User: The target is a DUF982 domain-containing protein from the Rhizobium/Agrobacterium group: MYPDLPVFIKPLEVEIDGIDQYRHAETAQDLAAMLLGGKWPKSAGGKFHTALWRSMEAIEWYVDADTARAAFVEAAHEVGMHVLPDDMAEIKKAS

The starting antibody Fv, numbered sequentially along each chain (H: heavy, L: light): VH: DVQLQESGPGLVKPSQSLSLTCTVTGYSISRILLWNWIRQFPGNKLEWMGYIGNEDVTNYNPSLKSRISITRDTSKNQFFLQLNSVTTEDTATYYCAISPSGGEYWGQGTLVTVSA VL: DIVLTQSPTIMSVSPGEKVTLTCSASSSSISGYLYWYQQKPGSSPKVWIYSTSKLVSGVPARFSGSGSGTSYSLTISSMEAEDAASYFCLQVLSVPLTFGGGTKLELK

Backbone model:
């Protein structure tokens, strides 16, 4: 309907390309693209749907970018992916 | 100005397949959104059937999973519903819709009657 | 599946009266994931309220949404003739997305 303007999030890196292989995201559009991409494990329901829906709401309608980011982090954790900087304390503790 | 329009046969015989097209104008279905089919039964009950998004990622209502297929053709800016092995219980008005949306993103609906 | 129960099925209200429509969820909280739709005869449903309490642009200020846990409501502070319609709640927390059975709101 309106032009796609980037909706900026607090940046993150997600472990989506393999162990210790991180991909950068800085917009809600980046989050949606990762969820819909071929590297995301096939999953119905749960945190995947929530993250996708919240990202779309952030892109087209009013919800805070932080709301979409938080839902994305939960979806990443649901499928065993680390997120930086969010998980830095956990990663340091395991080392 | 975004418009969605459903099209397809209004009458389908039991055991056949129901096939509908949603034609989208004023917006590309290649954009990152969810493209839904929703139906409304006689008596006004609404049922979400499923959505398709980028990379042809689909999510279906489990009650329909064995019978439903949602596909798209980005070159025609269209997406499609196929519902196999229909019965009279599948008689409904079928809508296509964009989600999440601000309320003007539904088609006008098309009645499909399943009758011998 | 999350079942949404709307009651009453039909409600008749005089102009100017306060209206409260309810939507009850079968499971835990769906706060922030509840939508309300308005549908008039011959038309498709229209999103009216999203995220439990946020009005879609153009919806009259007399409408409000509230709720938490498993209990949600749509309120009209003063009934107008144009508000006569069917209202449906929808949860988008989990797949399958599910609608309530609807409440038909009539002008007395």
């Amino acid at each position: 309907m309106y032009p796609d303007l980037p909706v900026f999030i607090k940046p993150l890196e997600v472990e989506i390309d393999g162990i210790d292989q991180y991909r950068h995201a800085e917009t809600a559009q980046d989050l949606a693209a990762m969820l819909l991409g071929g590297k995301w494990p096939k999953s119905a329901g749960g945190k995947f749907h929530t993250a996708l829906w919240r990202s779309m709401e952030a892109i087209e309608w009013y919800v805070d970018a932080d709301t979409a980011r938080a839902a994305f982090v939960e979806a990443a954790h649901e499928v065993g992916m680390h997120v930086l900087p969010d998980d830095m304390a956990e990663i340091k503790k395991a080392s | 100005d975004v418009q969605l329009q459903e099209s397809g046969p209004g009458l389908v015989k039991p055991s056949q397949s129901l096939s509908l097209t949603c034609t989208v104008t004023g917006y590309s279905i290649s954009r990152i959104l969810l493209w839904n089919w929703i139906r409304q039964f006689p008596g006004n009950k609404l049922e979400w059937m499923g959505y398709i998004g980028n990379e042809d990622v689909t999510n279906y209502n489990p009650s329909l999973k064995s019978r439903i297929s949602i596909t798209r053709d980005t070159s025609k800016n269209q997406f499609f519903l196929q519902l196999n092995s229909v019965t009279t219980e599948d008689t409904a008005t079928y809508y296509c819709a964009i989600s999440p949306s601000g309320g003007e993103y539904w088609g006008q609906g098309t009645l499909v009657t399943v009758s011998a | 599946d999350i079942v949404l129960t709307q009651s009453p099925t039909i409600m008749s209200v005089s102009p100017g009266e306060k209206v409260t429509l309810t939507c009850s969820a079968s499971s835990s909280s769906i706060s922030g994931y509840l939508y309300w739709y308005q549908q008039k005869p011959g038309s498709s449903p229209k999103v009216w309220i999203y995220s439990t309490s946020k009005l879609v642009s153009g919806v009259p200020a007399r409408f409000s949404g509230s709720g938490s846990g498993t209990s949600y409501s749509l309120t009209i502070s003063s009934m107008e003739a144009e508000d006569a319609a069917s209202y449906f709640c929808l949860q988008v927390l989990s797949v399958p997305l599910t609608f309530g059975g609807g409440t038909k709101l009539e002008l007395k």

All structures and binding changes here are computed predictions, not observations.

What verdict would you give H:Ser101→Arg + L:Val92→Thr?

Advisor: Favourable; predicted binding goes up, and this candidate becomes the parent. In CDR-H3, serine has no steady partner, whereas arginine reaches target Tyr2 and forms a salt bridge with target Glu60. In CDR-L3, threonine keeps valine's backbone hydrogen bond to target His49 and its packing against target Trp53. Similar in shape but carrying a hydroxyl, it also hydrogen-bonds to that tryptophan. Either mutation could explain the gain.

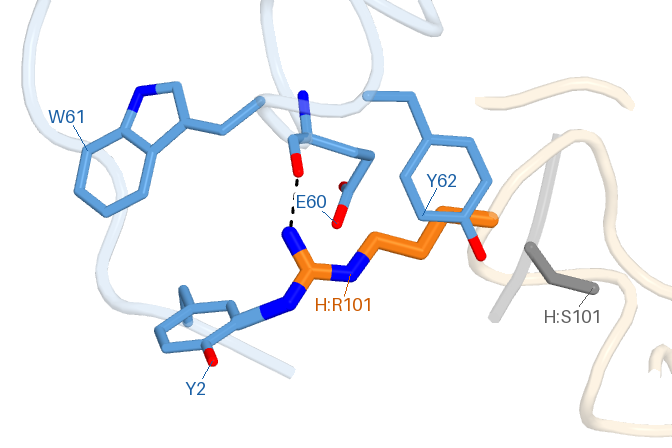
H:Ser101→Arg, with the old side chain gray, the new one orange, and target Tyr2, Glu60, Trp61 and Tyr62 blue. Each close-up shows one of several predicted models, with close polar atoms joined by dashes; the text goes by what most predictions agree on, which may be fewer bonds.

User: Would L:Tyr35→Thr + L:Thr92→Asn make a stronger or weaker candidate?

Advisor: Far weaker, by prediction, so the parent stays. L:Tyr35 in CDR-L1 hydrogen-bonds to target Trp53 and Glu57, and threonine seems too short to reach either. L:Asn92 finds bonds to target Arg54 and Glu57 but gives up those to His49 and Trp53.

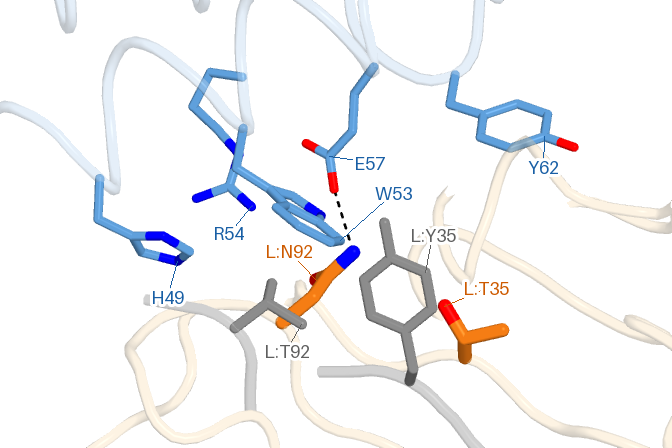
L:Tyr35→Thr + L:Thr92→Asn with target His49, Trp53, Arg54, Glu57 and Tyr62.

User: Claim: H:Leu33→Val + H:Arg101→Pro binds about as well as the parent. True or false?

Advisor: True, as modelled, and the parent is kept. H:Leu33 in CDR-H1 only grazes the target, as does valine. Proline trades arginine's contacts, including the salt bridge, for packing against target Tyr62, suggesting that the bridge is replaceable.

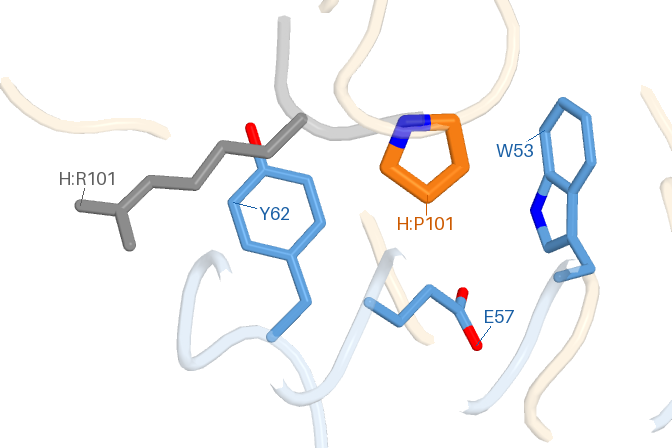
H:Arg101→Pro with target Trp53, Glu57 and Tyr62, the old binder overlaid on the new pose.

User: Were the binder to carry L:Leu93→Tyr + L:Val95→Thr, how would it fare?

Advisor: Worse than the parent, the predictions say, so neither is kept. In CDR-L3, L:Leu93 makes a backbone hydrogen bond to target Thr50, and L:Val95 rests against target His49. Their replacements merely brush this helix, and CDR-L1 also loses its hydrogen bonds to target Arg54. The bulkier ring or the more polar threonine may unsettle both loops.

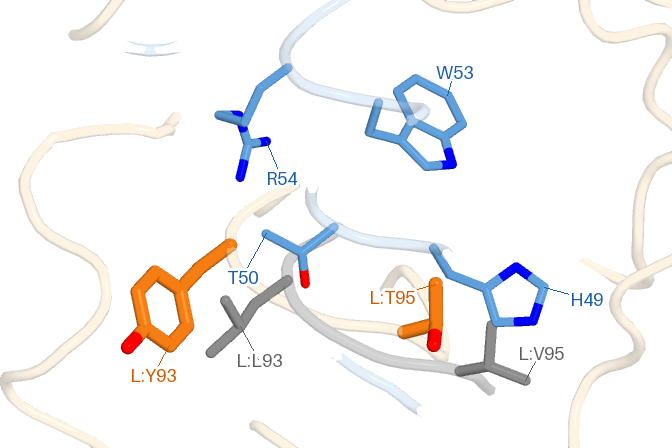
L:Leu93→Tyr + L:Val95→Thr with target His49, Thr50, Trp53 and Arg54.

User: Is it true that H:Tyr51→Phe + L:Tyr50→Ile would leave binding unaffected?

Advisor: No, predicted binding drops sharply, and the parent stands. H:Tyr51 in CDR-H2 hydrogen-bonds to target His49 and lies against it. Phenylalanine lacks the hydroxyl and retains only the contact with target Leu52. In the framework, L:Ile50 touches target Tyr62 as tyrosine does. The missing hydroxyl is the likelier cause, though the pair does not isolate it.

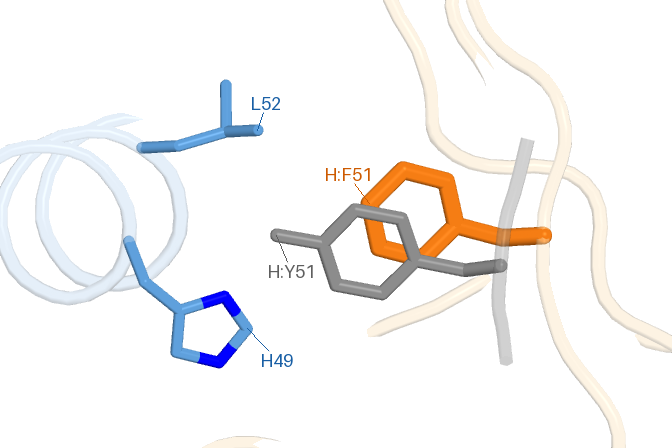
H:Tyr51→Phe with target His49 and Leu52.

User: What is your verdict on H:Tyr51→Phe + L:Thr92→Met?

Advisor: Strongly unfavourable for predicted binding, so both are discarded. The candidate cannot be placed reliably on the target, leaving its contacts unknown. Both mutations remove hydroxyls from residues that hydrogen-bond to target His49 or Trp53 in the parent, which may account for the loss.

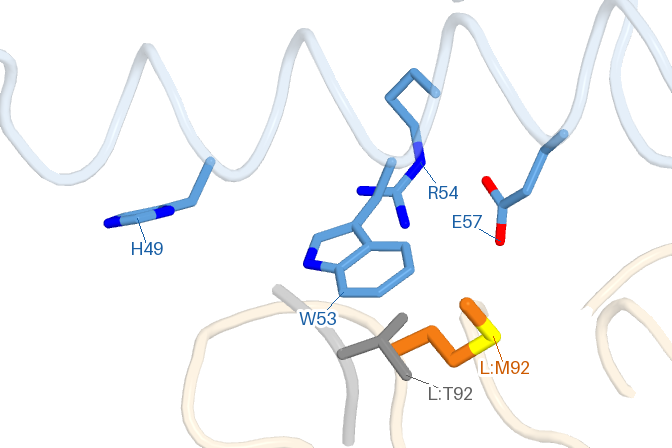
L:Thr92→Met with target His49, Trp53, Arg54 and Glu57.

User: Would H:Pro100→Ile + L:Tyr50→Ile be stronger or weaker?

Advisor: Stronger, as computed, and it becomes the parent. The binder shifts on the target. In CDR-H3, proline's packing against target Trp53, Met56 and Glu57 gives way to isoleucine's against Glu60, while L:Ile50 meets target Trp61 instead of Tyr62. H:Leu33 gains target Met56 and Ile59, and H:Arg101 loses its salt bridge. Replacing the rigid proline may allow a better overall fit. L:Ile50 is evidently acceptable here, adding to the suspicion against H:Phe51 earlier.

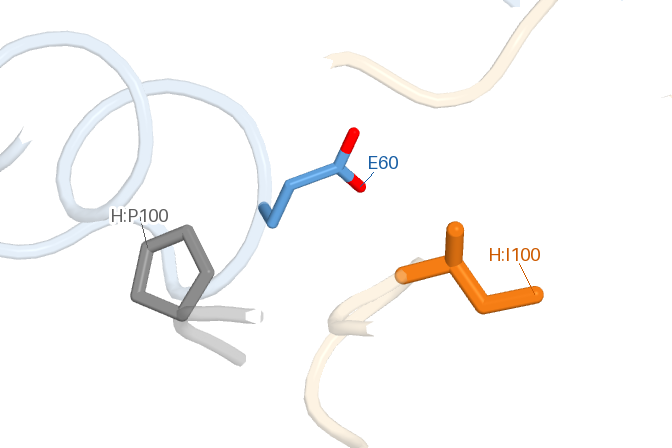
H:Pro100→Ile with target Glu60, the old binder overlaid on the new pose.

User: True or false: L:Ser51→Ile + L:Leu93→Ile and the parent bind about equally?

Advisor: False; it is predicted to bind far worse and is dropped. In CDR-L2, isoleucine presses against target Glu57 and Val63, which serine only skims. L:Ile93 keeps the backbone bond to target Thr50. The heavy chain, however, loses packing against target His49, Ile59 and Glu60, so added light-chain bulk may displace it.

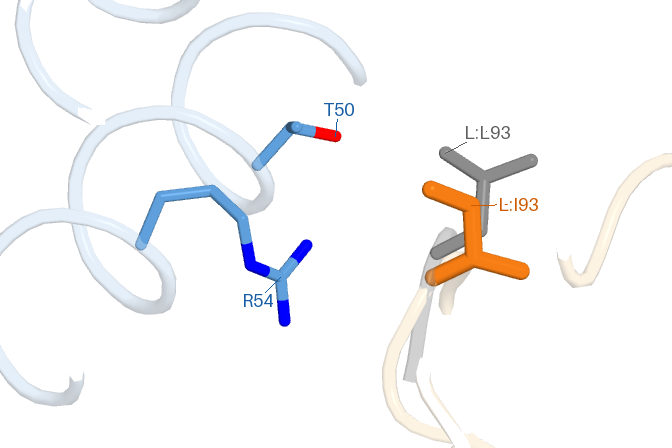
L:Leu93→Ile with target Thr50 and Arg54.

User: How would a binder carrying H:Val57→Ile + L:Tyr33→Leu fare?

Advisor: Far worse in the predictions, leaving the parent in place. L:Tyr33 in CDR-L1 lies against target Thr50 and Arg54 and hydrogen-bonds to the latter. Leucine, with neither ring nor hydroxyl, keeps only the arginine packing. In CDR-H2, H:Ile57 retains valine's contact with target Leu36 but loses Phe48 despite being larger.

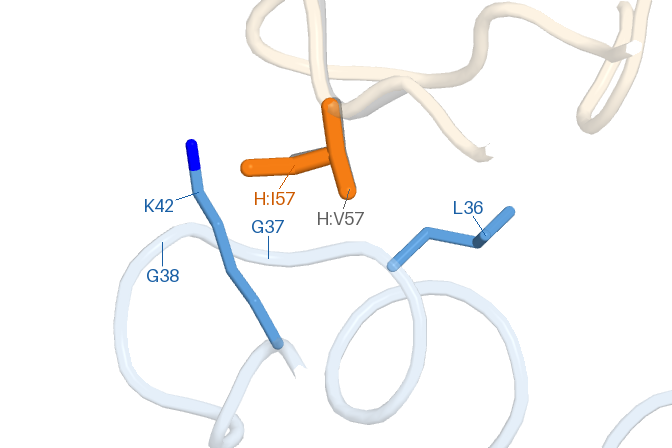
H:Val57→Ile with target Leu36, Gly37, Gly38 and Lys42, the old binder overlaid on the new pose.

User: Would H:Leu34→Thr + L:Tyr35→His leave binding unaffected?

Advisor: No, computed binding falls steeply, and neither is adopted. No dependable pose emerges, so only the parent's contacts offer clues. There, H:Leu34 in CDR-H1 covers target Leu52, Trp53 and Met56, a hydrophobic patch that probably suits small, polar threonine poorly. Histidine may also fall short of tyrosine's hydrogen-bond partners, target Trp53 and Glu57.

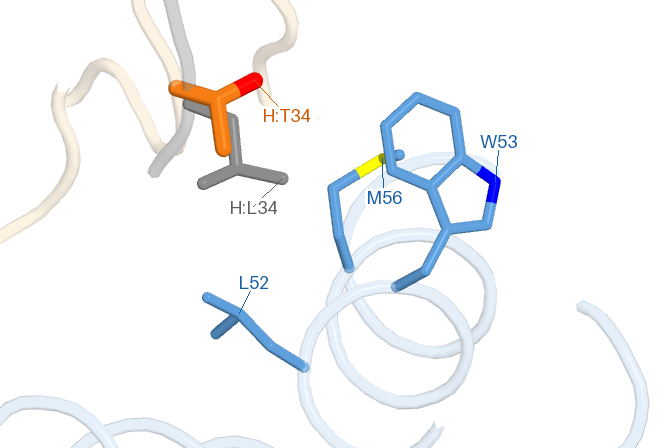
H:Leu34→Thr with target Leu52, Trp53 and Met56, the candidate overlaid on the parent's pose.

User: What verdict would you give H:Arg31→Gly + L:Leu93→Ala?

Advisor: Unfavourable; modelled binding goes far down, and the parent remains. H:Arg31 in CDR-H1 touches and hydrogen-bonds to target Tyr2, while glycine holds nothing steadily. L:Ala93 preserves the backbone bond to target Thr50. Heavy-chain packing against target His49, Leu52 and Glu60 is also lost, perhaps because glycine loosens its loop.

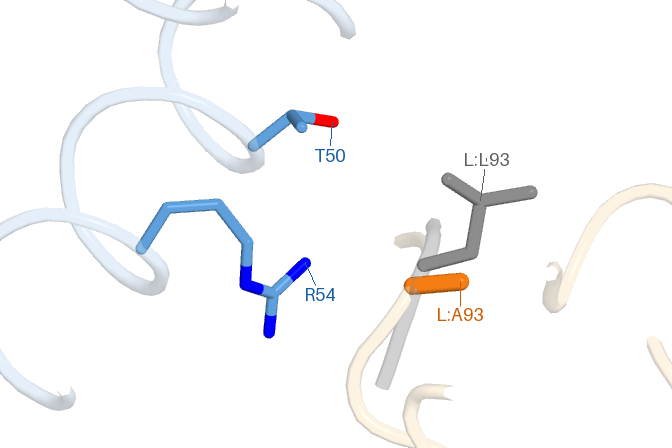
L:Leu93→Ala with target Thr50 and Arg54.

User: Is H:Val57→Ile + L:Thr92→Met a stronger or weaker candidate?

Advisor: Much weaker, by prediction, and it is set aside. Its pose is too uncertain to read contacts from. In the parent, H:Val57 meets target Leu36 and Phe48, and L:Thr92 bonds to target His49 and Trp53. Every candidate replacing either has fared badly, hinting at limited room, but always alongside a second mutation.

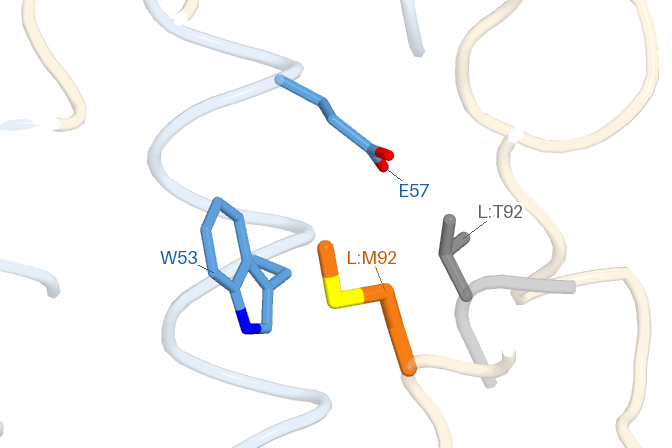
L:Thr92→Met with target Trp53 and Glu57.

User: Claim: H:Tyr27→His + H:Gly53→Trp binds about as well as the parent. True or false?

Advisor: False; it is predicted to bind better and becomes the parent. H:Gly53 in CDR-H2 has no steady contact, whereas tryptophan spreads across target Leu36, Leu52, Trp53 and Met56, taking over part of that patch from H:Leu34. In CDR-H1, H:Tyr27 hardly reaches target Tyr2, and histidine has no lasting partner. Covering hydrophobic surface with a broad ring is the likelier source of the gain, although both mutations arrive together.

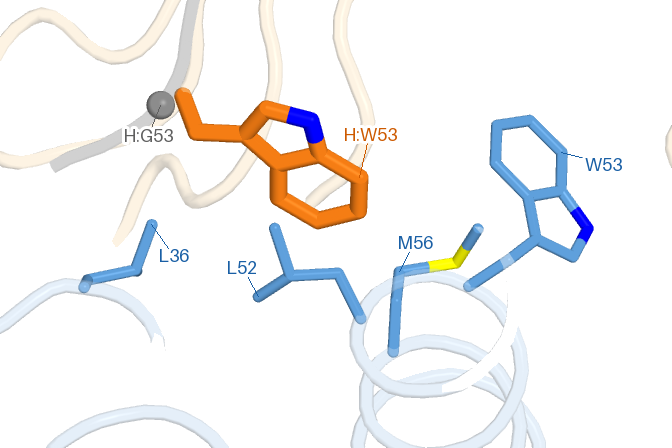
H:Gly53→Trp with target Leu36, Leu52, Trp53 and Met56.

User: Were the binder to carry H:Arg31→Lys + H:Gly102→Asp, how would it fare?

Advisor: It is expected to be on par, so the parent stays. Lysine loses the salt bridge that H:Arg31 makes with target Asp4 in this parent. In CDR-H3, aspartate keeps glycine's backbone-to-backbone bond with target Glu60 and adds contact with Tyr62. The effects may cancel, or both may be small.

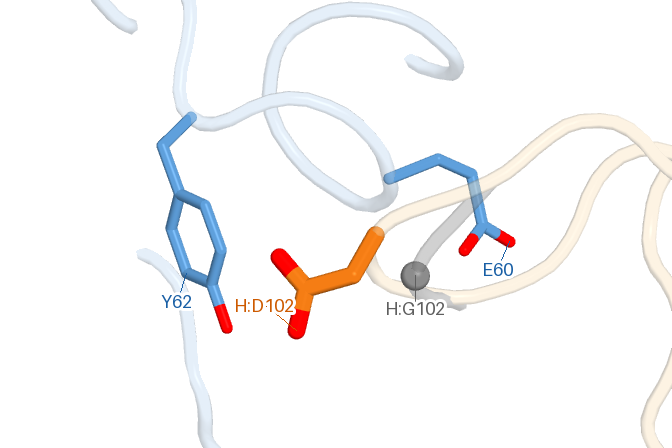
H:Gly102→Asp with target Glu60 and Tyr62.

User: Is it true that H:Asn54→Leu + H:Ser99→Asn would leave binding unaffected?

Advisor: Yes, predicted binding is essentially unchanged, and neither is carried forward. In CDR-H2, leucine only brushes target Leu36, just like asparagine. In CDR-H3, H:Asn99 sits against target Met56, just like serine. Extra hydrophobicity seems to offer little without closer contact.

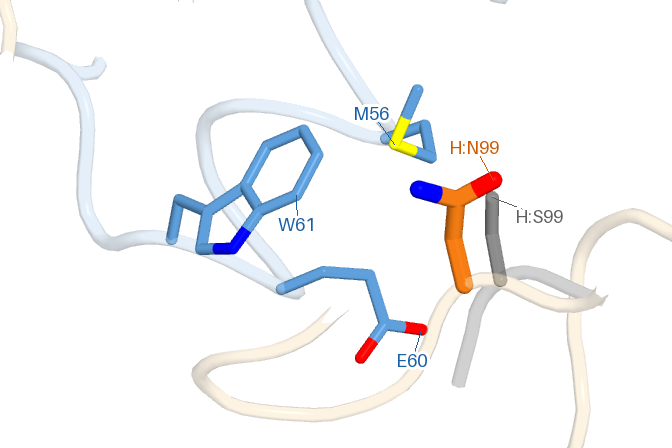
H:Ser99→Asn with target Met56, Glu60 and Trp61.

User: What is your verdict on H:Arg101→Gln + L:Leu93→Ala?

Advisor: Unfavourable; predicted binding goes down, and the parent is retained. Glutamine keeps the bond to the backbone of target Leu5 and adds packing against Leu5 and Ile59, but loses arginine's hydrogen bond to target Tyr62. L:Ala93, like leucine, only skims target His49 and Thr50. The lost bond may matter, but the contacts do not clearly explain the decline.

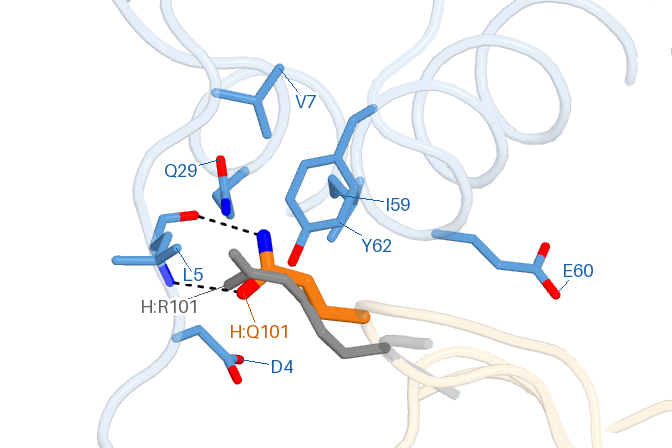
H:Arg101→Gln with target residues including Leu5, Ile59, Glu60 and Tyr62.

User: Which design is best overall?

Advisor: The one carrying H:Tyr27→His + H:Gly53→Trp + H:Pro100→Ile + H:Ser101→Arg + L:Tyr50→Ile + L:Val92→Thr. It is predicted to bind far better than the start, with a confidently modelled interface.

Its sequence: VH: DVQLQESGPGLVKPSQSLSLTCTVTGHSISRILLWNWIRQFPGNKLEWMGYIWNEDVTNYNPSLKSRISITRDTSKNQFFLQLNSVTTEDTATYYCAISIRGGEYWGQGTLVTVSA VL: DIVLTQSPTIMSVSPGEKVTLTCSASSSSISGYLYWYQQKPGSSPKVWIISTSKLVSGVPARFSGSGSGTSYSLTISSMEAEDAASYFCLQTLSVPLTFGGGTKLELK

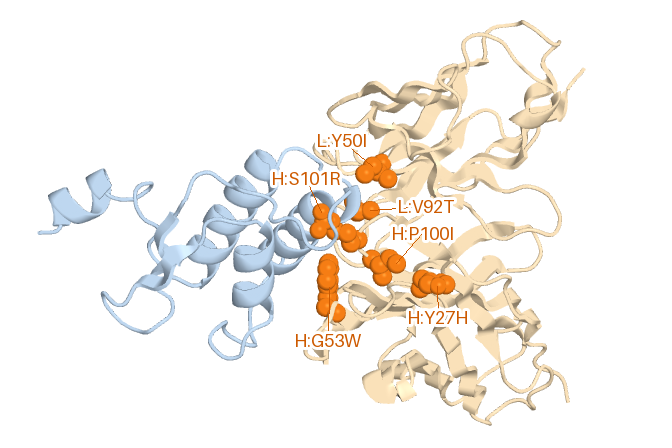
The final complex, with the target pale blue, the binder pale orange and side chains that differ from the start as orange spheres.

User: What does this target want from a binder?

Advisor: The predictions favour surrounding target Trp53 and its helix with hydroxyl-bearing residues that both pack and hydrogen-bond: H:Tyr51 at target His49, L:Tyr33 at target Arg54, L:Tyr35 at target Trp53 and Glu57, and compact L:Thr92 at target His49 and Trp53.

They also favour hydrophobic cover nearby, with a large aromatic at H:53 over target Leu36, Leu52 and Met56, valine at H:57 by target Phe48, and aliphatic L:Ile50 against target Trp61. Isoleucine at H:100 accompanies a favourable shift in pose, and arginine at H:101 supplies hydrogen bonds at the edge. H:54, H:99 and H:102 tolerate the substitutions tried.

The predictions argue against stripping those hydroxyls, enlarging L:Ser51 or L:Thr92, shrinking H:Leu34, or reducing H:Arg31 to glycine. Every candidate replacing L:Leu93 also loses ground, despite its modest contacts. Because all mutations come in pairs, each single-position preference remains an inference.